Mutational analysis of a minibinder against a Picrophilus torridus acetyltransferase

The target was an acetyltransferase from Picrophilus torridus.

Target sequence: MPLKIREFNDNDINGIYKVEMLSFGRGAYSYEMIDEMLHDKNSITLVLDNNNIIGYATAVKLNSSSMDVESIAVIPEYQGHGYGKLLLSSLEDKMRGLGYLYSILEVRSMNYRAISMYKKNGYREIEYIKNYYEVNDPGGRDAIRMIKSLH

Starting binder sequence: MDELYEILRELLRDIREYEEEIDREELPYGLSYLTRKESKIESFIKFLAIEFGLTYEEVEEMLREIAEEE

Computed backbone of the complex, before any changes:
């Protein structure tokens, strides 16, 4: 089977950036920020590999008990097939394996599909943050911060 | 309550290390990332209060007690 989830390597950076750009447009992280995030010693990055990179997810240590899910994205062609959930659950397994107790994230308040997916995967809304995102898009500028207990 | 106490103890140590990295200018990502990280830590503390059935003031007291031990 060619499709798999695996840890990133340096050859994946351009593919990861392309996924980020296609998924978030003007709101996407810069190439330089992606490069810094991927090489942070306290980060975990997984890629969805189907002969090319079609998705990725990154978590970064917030503190000894928790990690932030900084980005999770699947290119539009492959959305709606459960791959975002698969990336998220695989990332959570890595967090659990490293002893982290909590996973935290932000999501645009009107991204109802993503919010629904997080809730179904055990995340709870803990805060509504006005104007969290500088770049507006159909999901709005406000964020919902969500947390999941991994244990 | 021992679990919460240990989480808060580790959190205070993490914050001290973070502040030392700031003083040494060793943090990646720039200033806006730093501000967002601090906001997330504050939300995490509020979440812990809810998760363990406490008020925010009760968690603040625990943090104060831990800080005084060190």
């Amino acid at each position: 089977m060619p499709l798999k989830i695996r840890e990133f390597n340096d050859n994946d950076i351009n593919g990861i950036y392309k996924v980020e750009m296609l998924s978030f447009g003007r709101g996407a992280y810069s190439y330089e920020m992606i490069d810094e995030m991927l090489h942070d010693k306290n980060s975990i990055t997984l890629v969805l590999d189907n002969n090319n990179i079609i998705g990725y997810a990154t978590a970064v240590k917030l503190n000894s008990s928790s990690m932030d899910v900084e980005s999770i994205a699947v290119i539009p062609e492959y959305q709606g097939h459960g791959y975002g959930k698969l990336l998220l659950s695989s990332l959570e397994d890595k967090m659990r394996g490293l002893g982290y107790l909590y996973s935290i994230l932000e999501v645009r308040s009107m991204n109802y599909r993503a919010i629904s997916m997080y809730k179904k995967n055990g995340y709870r809304e803990i805060e509504y943050i006005k104007n969290y995102y500088e770049v507006n898009d159909p999901g709005g500028r406000d964020a919902i911060r969500m947390i999941k207990s991994l244990h | 309550m021992d679990e919460l106490y240990e989480i808060l103890r580790e959190l205070l140590r993490d914050i001290r290390e973070y502040e030392e990295e700031i003083d040494r200018e060793e943090l990646p990502y720039g200033l806006s990332y730093l501000t967002r990280k601090e906001s997330k830590i504050e939300s995490f503390i509020k979440f812990l209060a809810i998760e363990f059935g406490l008020t925010y003031e009760e968690v603040e007291e625990m943090l104060r007690e831990i800080a005084e031990e060190e």

All structures and binding effects described here were computed, and none was measured.

1. The first mutant carried E3D. Binder Glu3, in helix 1, only grazed target Leu101 and His151. The mutation was predicted to leave binding essentially unchanged, and the starting design remained the current lead. The shorter Asp3 made no persistent contact, suggesting that this peripheral position contributed little.

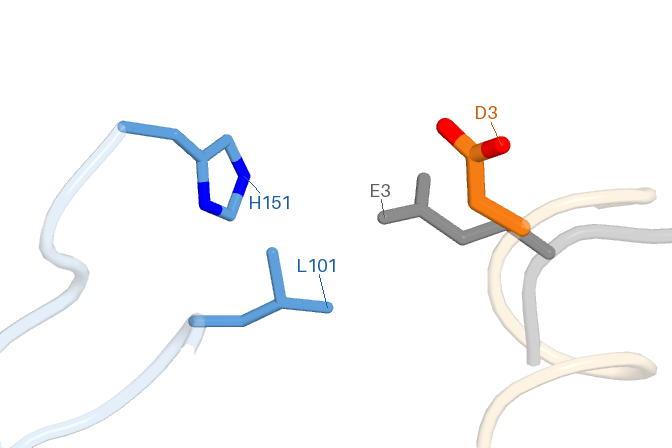
E3D near target Leu101 and His151, with the old side chain in gray, the new one in orange and target residues in blue. Each close-up shows one of several predicted models, with close polar atoms joined by dashes; the text goes by what most predictions agree on, which may be fewer bonds.

2. K40N+F44L altered helix 2. Binder Lys40 had formed salt bridges with target Asp68, Glu70 and Glu106, while binder Phe44 lay against target Asn63, Ser66 and Tyr102. The pair was predicted to weaken binding and was dropped. Asn40 still touched target Leu62 and Arg145, hydrogen-bonding to the latter, but the salt bridges were gone, and Leu44 reached only Tyr102. Lost charge pairing, reduced packing or both could have been responsible.

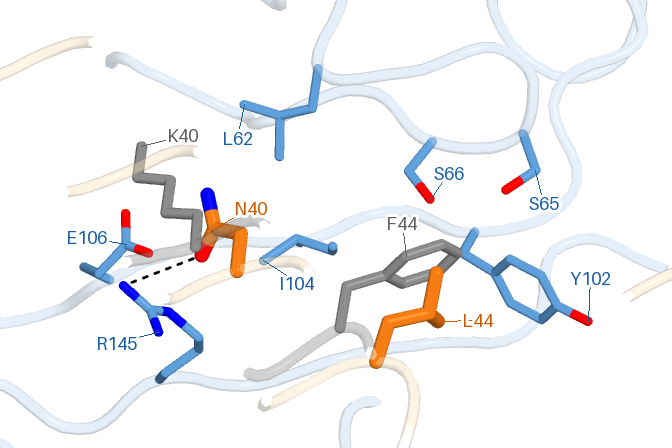
K40N+F44L among target residues including Leu62, Tyr102, Glu106 and Arg145.

3. F44A removed the binder ring that rested on target Asn63, Ser66 and Tyr102. The calculation strongly disfavored this mutant. No reliable bound arrangement emerged, so its contacts could not be assessed. A methyl group probably could not fill the space occupied by phenylalanine, implying that the ring helped to seat helix 2.

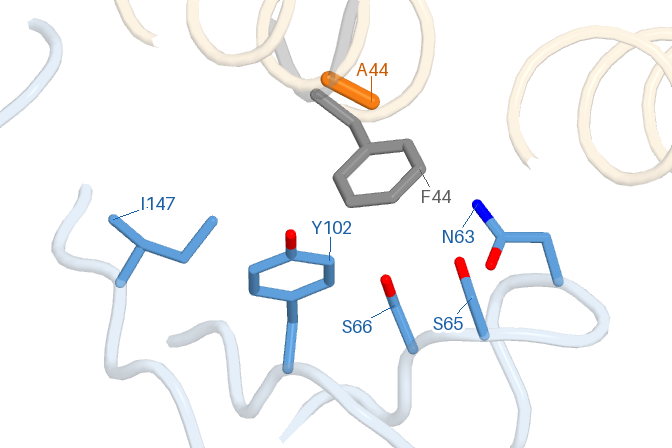
F44A with target Asn63, Ser65, Ser66, Tyr102 and Ile147.

4. S32E replaced a serine in binder helix 2 that had no lasting contact with the target. It was predicted to strengthen binding, and the mutant became the current lead. Glu32 lay near target Glu134, a pairing of like charges that would ordinarily repel. The contacts therefore did not explain the gain.

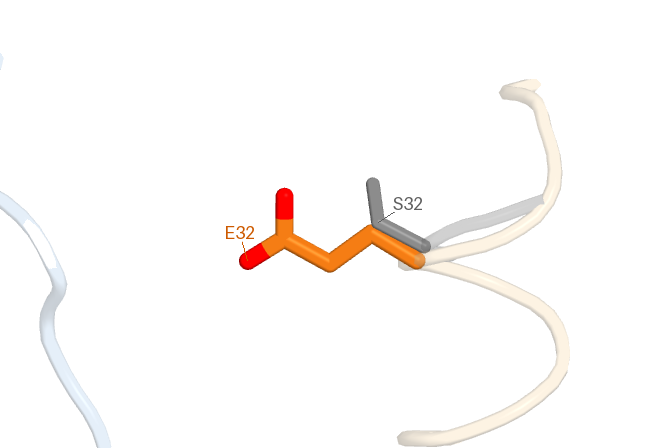
S32E, with no target residue near enough to be drawn.

5. R36K exchanged one basic residue for another in helix 2, where binder Arg36 had leaned on target Tyr132. The calculation favored the mutation, which was carried forward with S32E. Lys36 preserved that packing and added a hydrogen bond to the Tyr132 backbone, while binder Phe44 recovered a contact with target Ser66. The compact amino group of lysine may have fitted against the backbone better than the broad guanidinium of arginine.

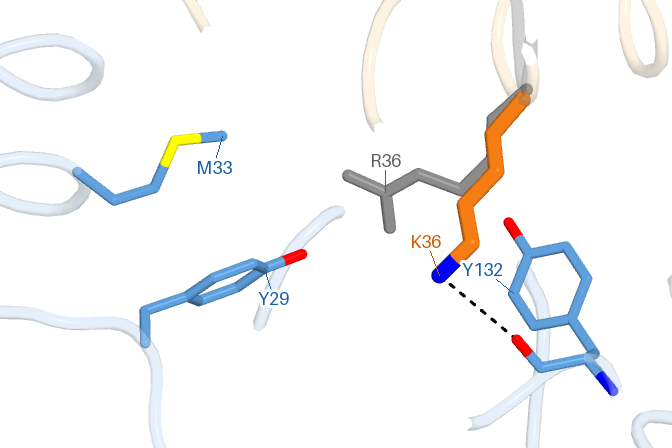
R36K with the target's Tyr29, Met33 and Tyr132.

6. K37Q+S39Q placed two glutamines in helix 2. Binder Lys37 had touched target Leu62, and binder Ser39 had hydrogen-bonded to target Arg145. Predicted binding was about the same, so the current lead was retained. Gln37 still met Leu62, whereas Gln39 only brushed Arg145. Elsewhere, binder Lys40 lost its salt bridge to target Glu70, a loss perhaps offset by new packing from binder Tyr33 and Ile41.

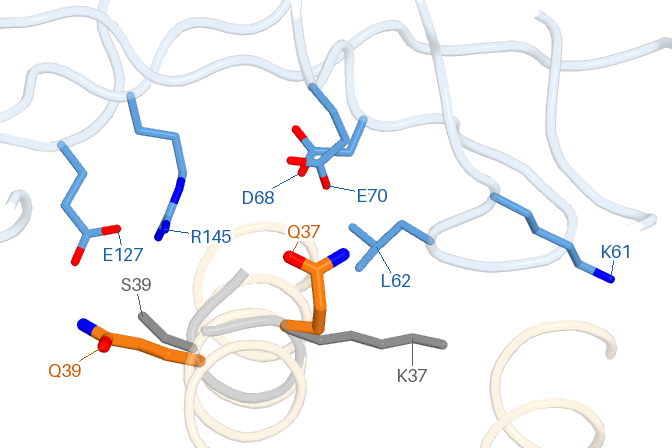
K37Q+S39Q with target residues including Leu62, Glu70 and Arg145.

7. Y29K changed the loop preceding helix 2. Binder Tyr29 had nestled against target Met33, Glu36 and Met37, with a backbone hydrogen bond to Glu36 and a further hydrogen bond to target Asp40. The mutation was predicted to diminish binding sharply. Lys29 scarcely reached Asp40, and binder Tyr33 lost its contacts with target Met33 and Glu70. A flexible cation apparently could not replace an aromatic ring on the methionines, despite the acidic residues nearby.

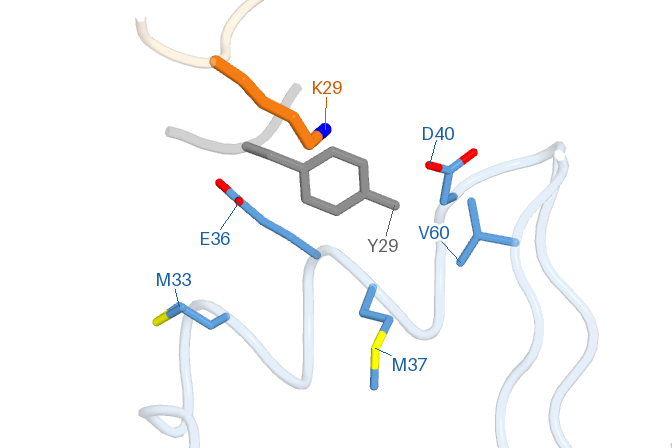
Y29K with target Met33, Glu36, Met37, Asp40 and Val60.

8. K36E reversed the charge of the binder lysine that touched target Tyr132 and hydrogen-bonded to its backbone. This mutant was disfavored by the calculation. The new glutamate still contacted and hydrogen-bonded to Tyr132, but the backbone bond was lost, and binder Tyr29 and Tyr33 left target Met33. A carboxylate cannot donate a hydrogen bond to a backbone carbonyl, which plausibly contributed to the preference for lysine.

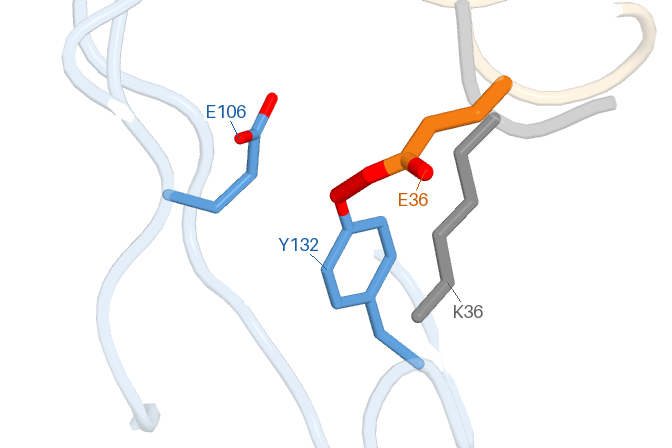
K36E beside target Glu106 and Tyr132.

9. K36W+E51Y introduced aromatic residues at two sites in helix 2. Binder Lys36 had engaged target Tyr132, and binder Glu51 had formed a salt bridge with target Arg124. Binding was predicted to weaken greatly, and the binder could not be placed on the target with confidence. Added bulk or the loss of either polar interaction might have been the cause, but the two mutations were not tested separately.

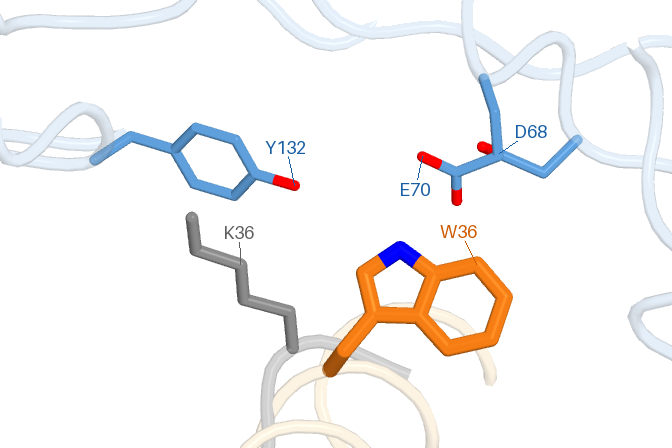
The K36W mutation with target Asp68, Glu70 and Tyr132.

10. E32Y substituted a neutral ring for the binder glutamate near target Glu134. It was heavily disfavored by the calculation. Tyr32 found no stable partner, and binder Tyr29 lost its packing against target Met33, Glu36 and Met37. The cost may thus have been indirect, arising from a disturbance of the neighboring loop.

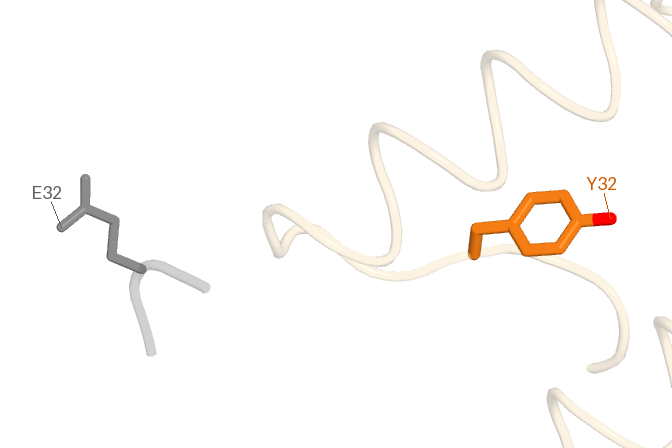
E32Y, with the previous binder superimposed on the new pose and no target residue near enough to be drawn.

11. E32R put a positive charge at the same binder position, where glutamate had lain close to target Glu134. The mutation was predicted to weaken binding substantially. Arg32 did form a salt bridge with Glu134, but binder Tyr29 again lost its packing on target Met33, Glu36 and Met37. The new ion pair seemed to be worth less than the loop contacts, although why glutamate preserved them remained unclear.

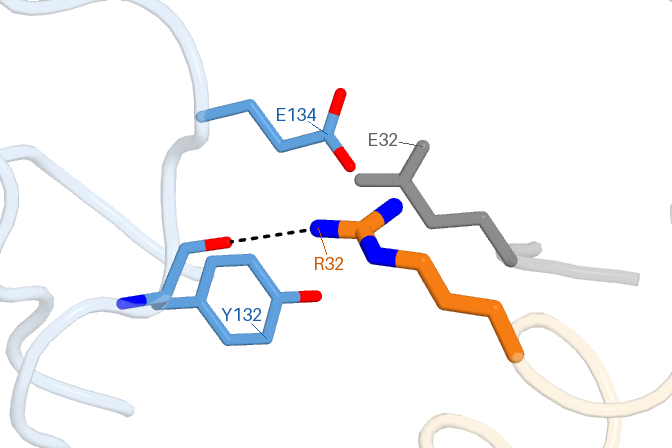
E32R with target Tyr132 and Glu134.

12. Y29V placed a small, branched hydrophobic residue where the binder tyrosine had contacted target Met33, Glu36, Met37 and Asp40. A large drop in binding was predicted. Val29 made no sustained contact, and binder Tyr33 again disengaged from target Met33 and Glu70. Together with Y29K, this suggested that the site needed the reach, flat surface and perhaps the hydroxyl of tyrosine.

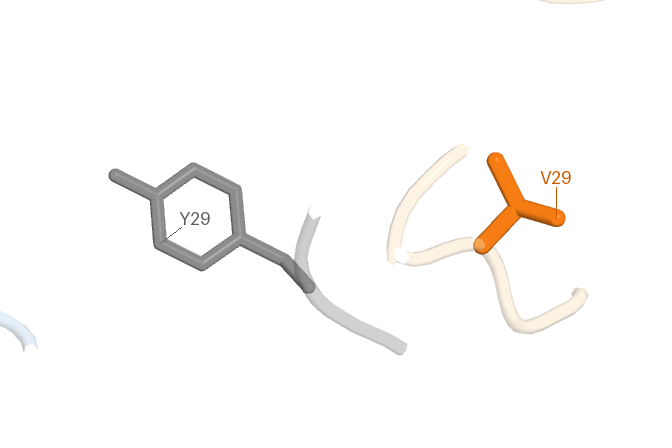
Y29V, with the previous binder overlaid on the new pose and no target residue within drawing range.

13. E10D+L11V shortened two neighbors in helix 1, where binder Glu10 had touched target Ser64 and binder Leu11 had touched target Asn63. The calculation strongly disfavored the pair. Asp10 and Val11 kept the same partners, so the contacts offered no explanation. Both new residues have lower helix propensity than those they replaced and may have destabilized the helix.

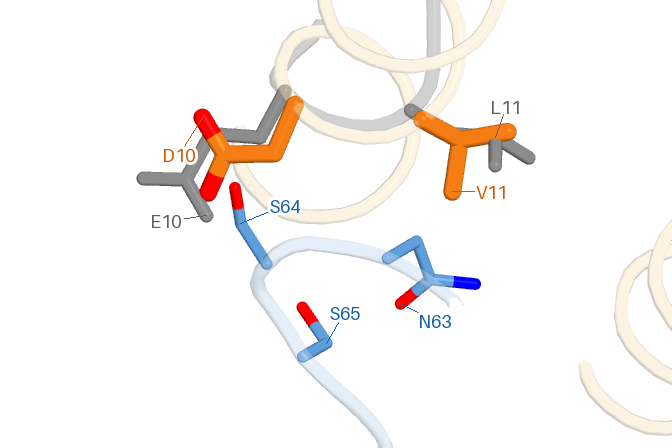
E10D+L11V alongside target Asn63, Ser64 and Ser65.

14. D14L+Y33F removed polar groups from helices 1 and 2. Binder Asp14 had contacted target Asn63 and hydrogen-bonded to the side chain and backbone of target Ser64. Binder Tyr33 had rested on target Met33 and Glu70, hydrogen-bonding to the latter. The combination was predicted to diminish binding markedly. Leu14 retained only Asn63, Phe33 had no steady partner, and binder Tyr29 slipped off target Met33 and Met37. New hydrogen bonds from binder Glu10 to Ser64 apparently did not compensate, and the loss could not be assigned to either mutation alone.

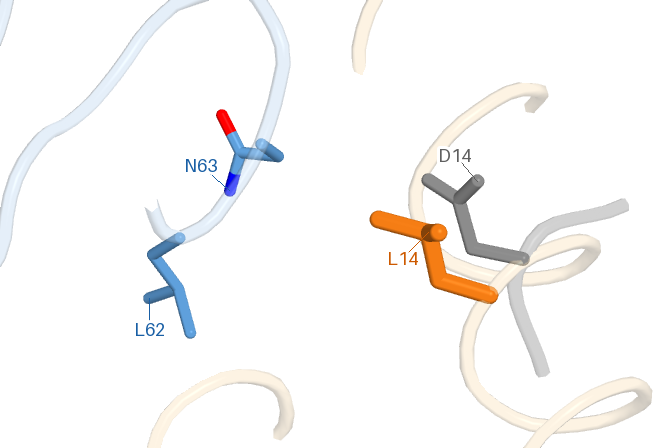
The D14L mutation near target Leu62 and Asn63, with the previous binder superimposed on the new pose.

15. S43T added a methyl group to the binder serine in helix 2 that hydrogen-bonded to target Glu127 and Arg145. The calculation showed no clear preference, and the mutation was not kept. Thr43 preserved both bonds and added packing against target Ile126 and Arg145, while binder Phe44 lost contact with target Ser66. The shared hydroxyl probably mattered more than the extra bulk.

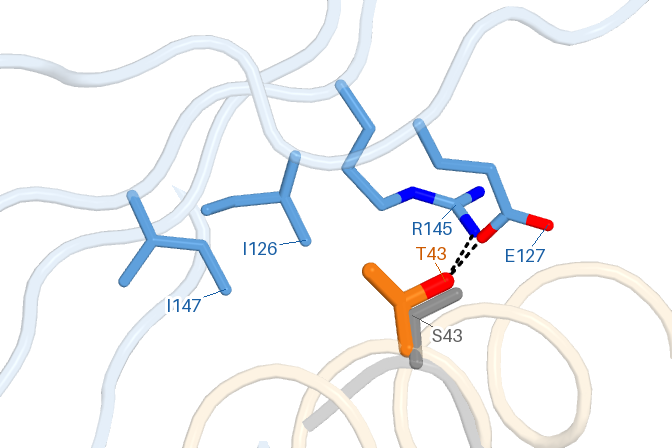
S43T with target Ile126, Glu127, Arg145 and Ile147.

16. G30P+Y56F changed binder Gly30, in the loop before helix 2, and binder Tyr56, in helix 3. Neither had made consistent contact with the target. The pair was predicted to boost binding, and this mutant became the current lead. Pro30 settled against target Met33, whereas Phe56 still had no target partner. Proline may have added nonpolar surface and stiffened the loop, although a contribution from Phe56 could not be excluded.

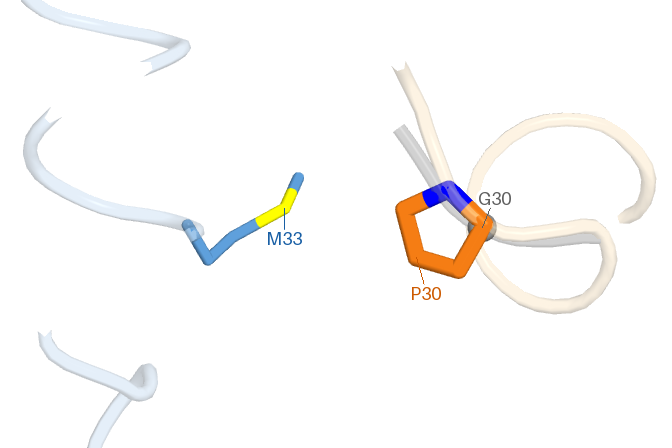
The G30P mutation beside target Met33.

17. E32R+F47I altered two positions in helix 2. Binder Glu32 had sat near target Glu134, and binder Phe47 had packed among target Tyr102, Arg124, Ile126 and Ile147. The mutant was strongly disfavored by the calculation and yielded no dependable model of the complex. Isoleucine may have covered this surface poorly, but E32R alone had already carried a large predicted penalty, so the effect of F47I remained unresolved.

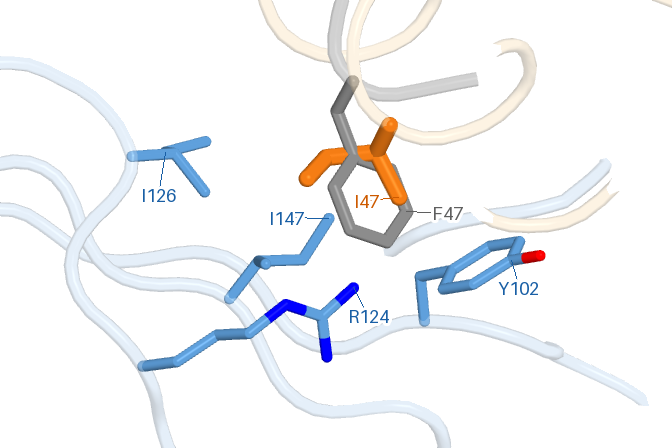
The F47I mutation with target Tyr102, Arg124, Ile126 and Ile147.

The best design overall was mutant 16, which carried S32E+R36K+G30P+Y56F. Its interface was modelled with confidence, and it was predicted to bind far better than the starting design.

Final binder sequence: MDELYEILRELLRDIREYEEEIDREELPYPLEYLTKKESKIESFIKFLAIEFGLTFEEVEEMLREIAEEE

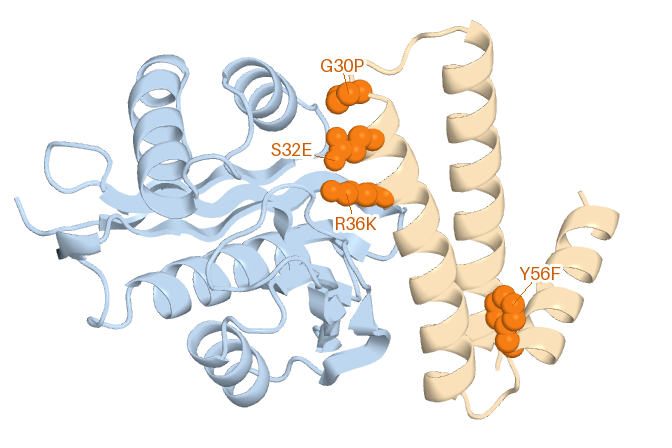
The final complex, with the target in pale blue, the binder in pale orange and side chains that differ from the start as orange spheres.

Taken together, the predictions favored aromatic anchors supported by well-placed polar groups. In helix 2, binder Phe44 and Phe47 covered the target strand surface around Tyr102 and Ile147, and binder Lys40 paired with the target's acidic Asp68, Glu70 and Glu106. Binder Tyr29, Pro30 and Tyr33 gathered around target Met33. Lysine was preferred at binder position 36, against target Tyr132, and either serine or threonine served at position 43. The favored design also kept binder Asp14 bonded to target Ser64 and binder Glu51 paired with target Arg124, although neither was mutated alone.

The calculations argued against alanine at binder position 44, lysine or valine at 29 and glutamate at 36, and against shortening residues 10 and 11 together. At binder position 32 they favored glutamate over serine, tyrosine and arginine despite the nearby target Glu134, cautioning against a new salt bridge that comes at the expense of the binder's Tyr29 packing.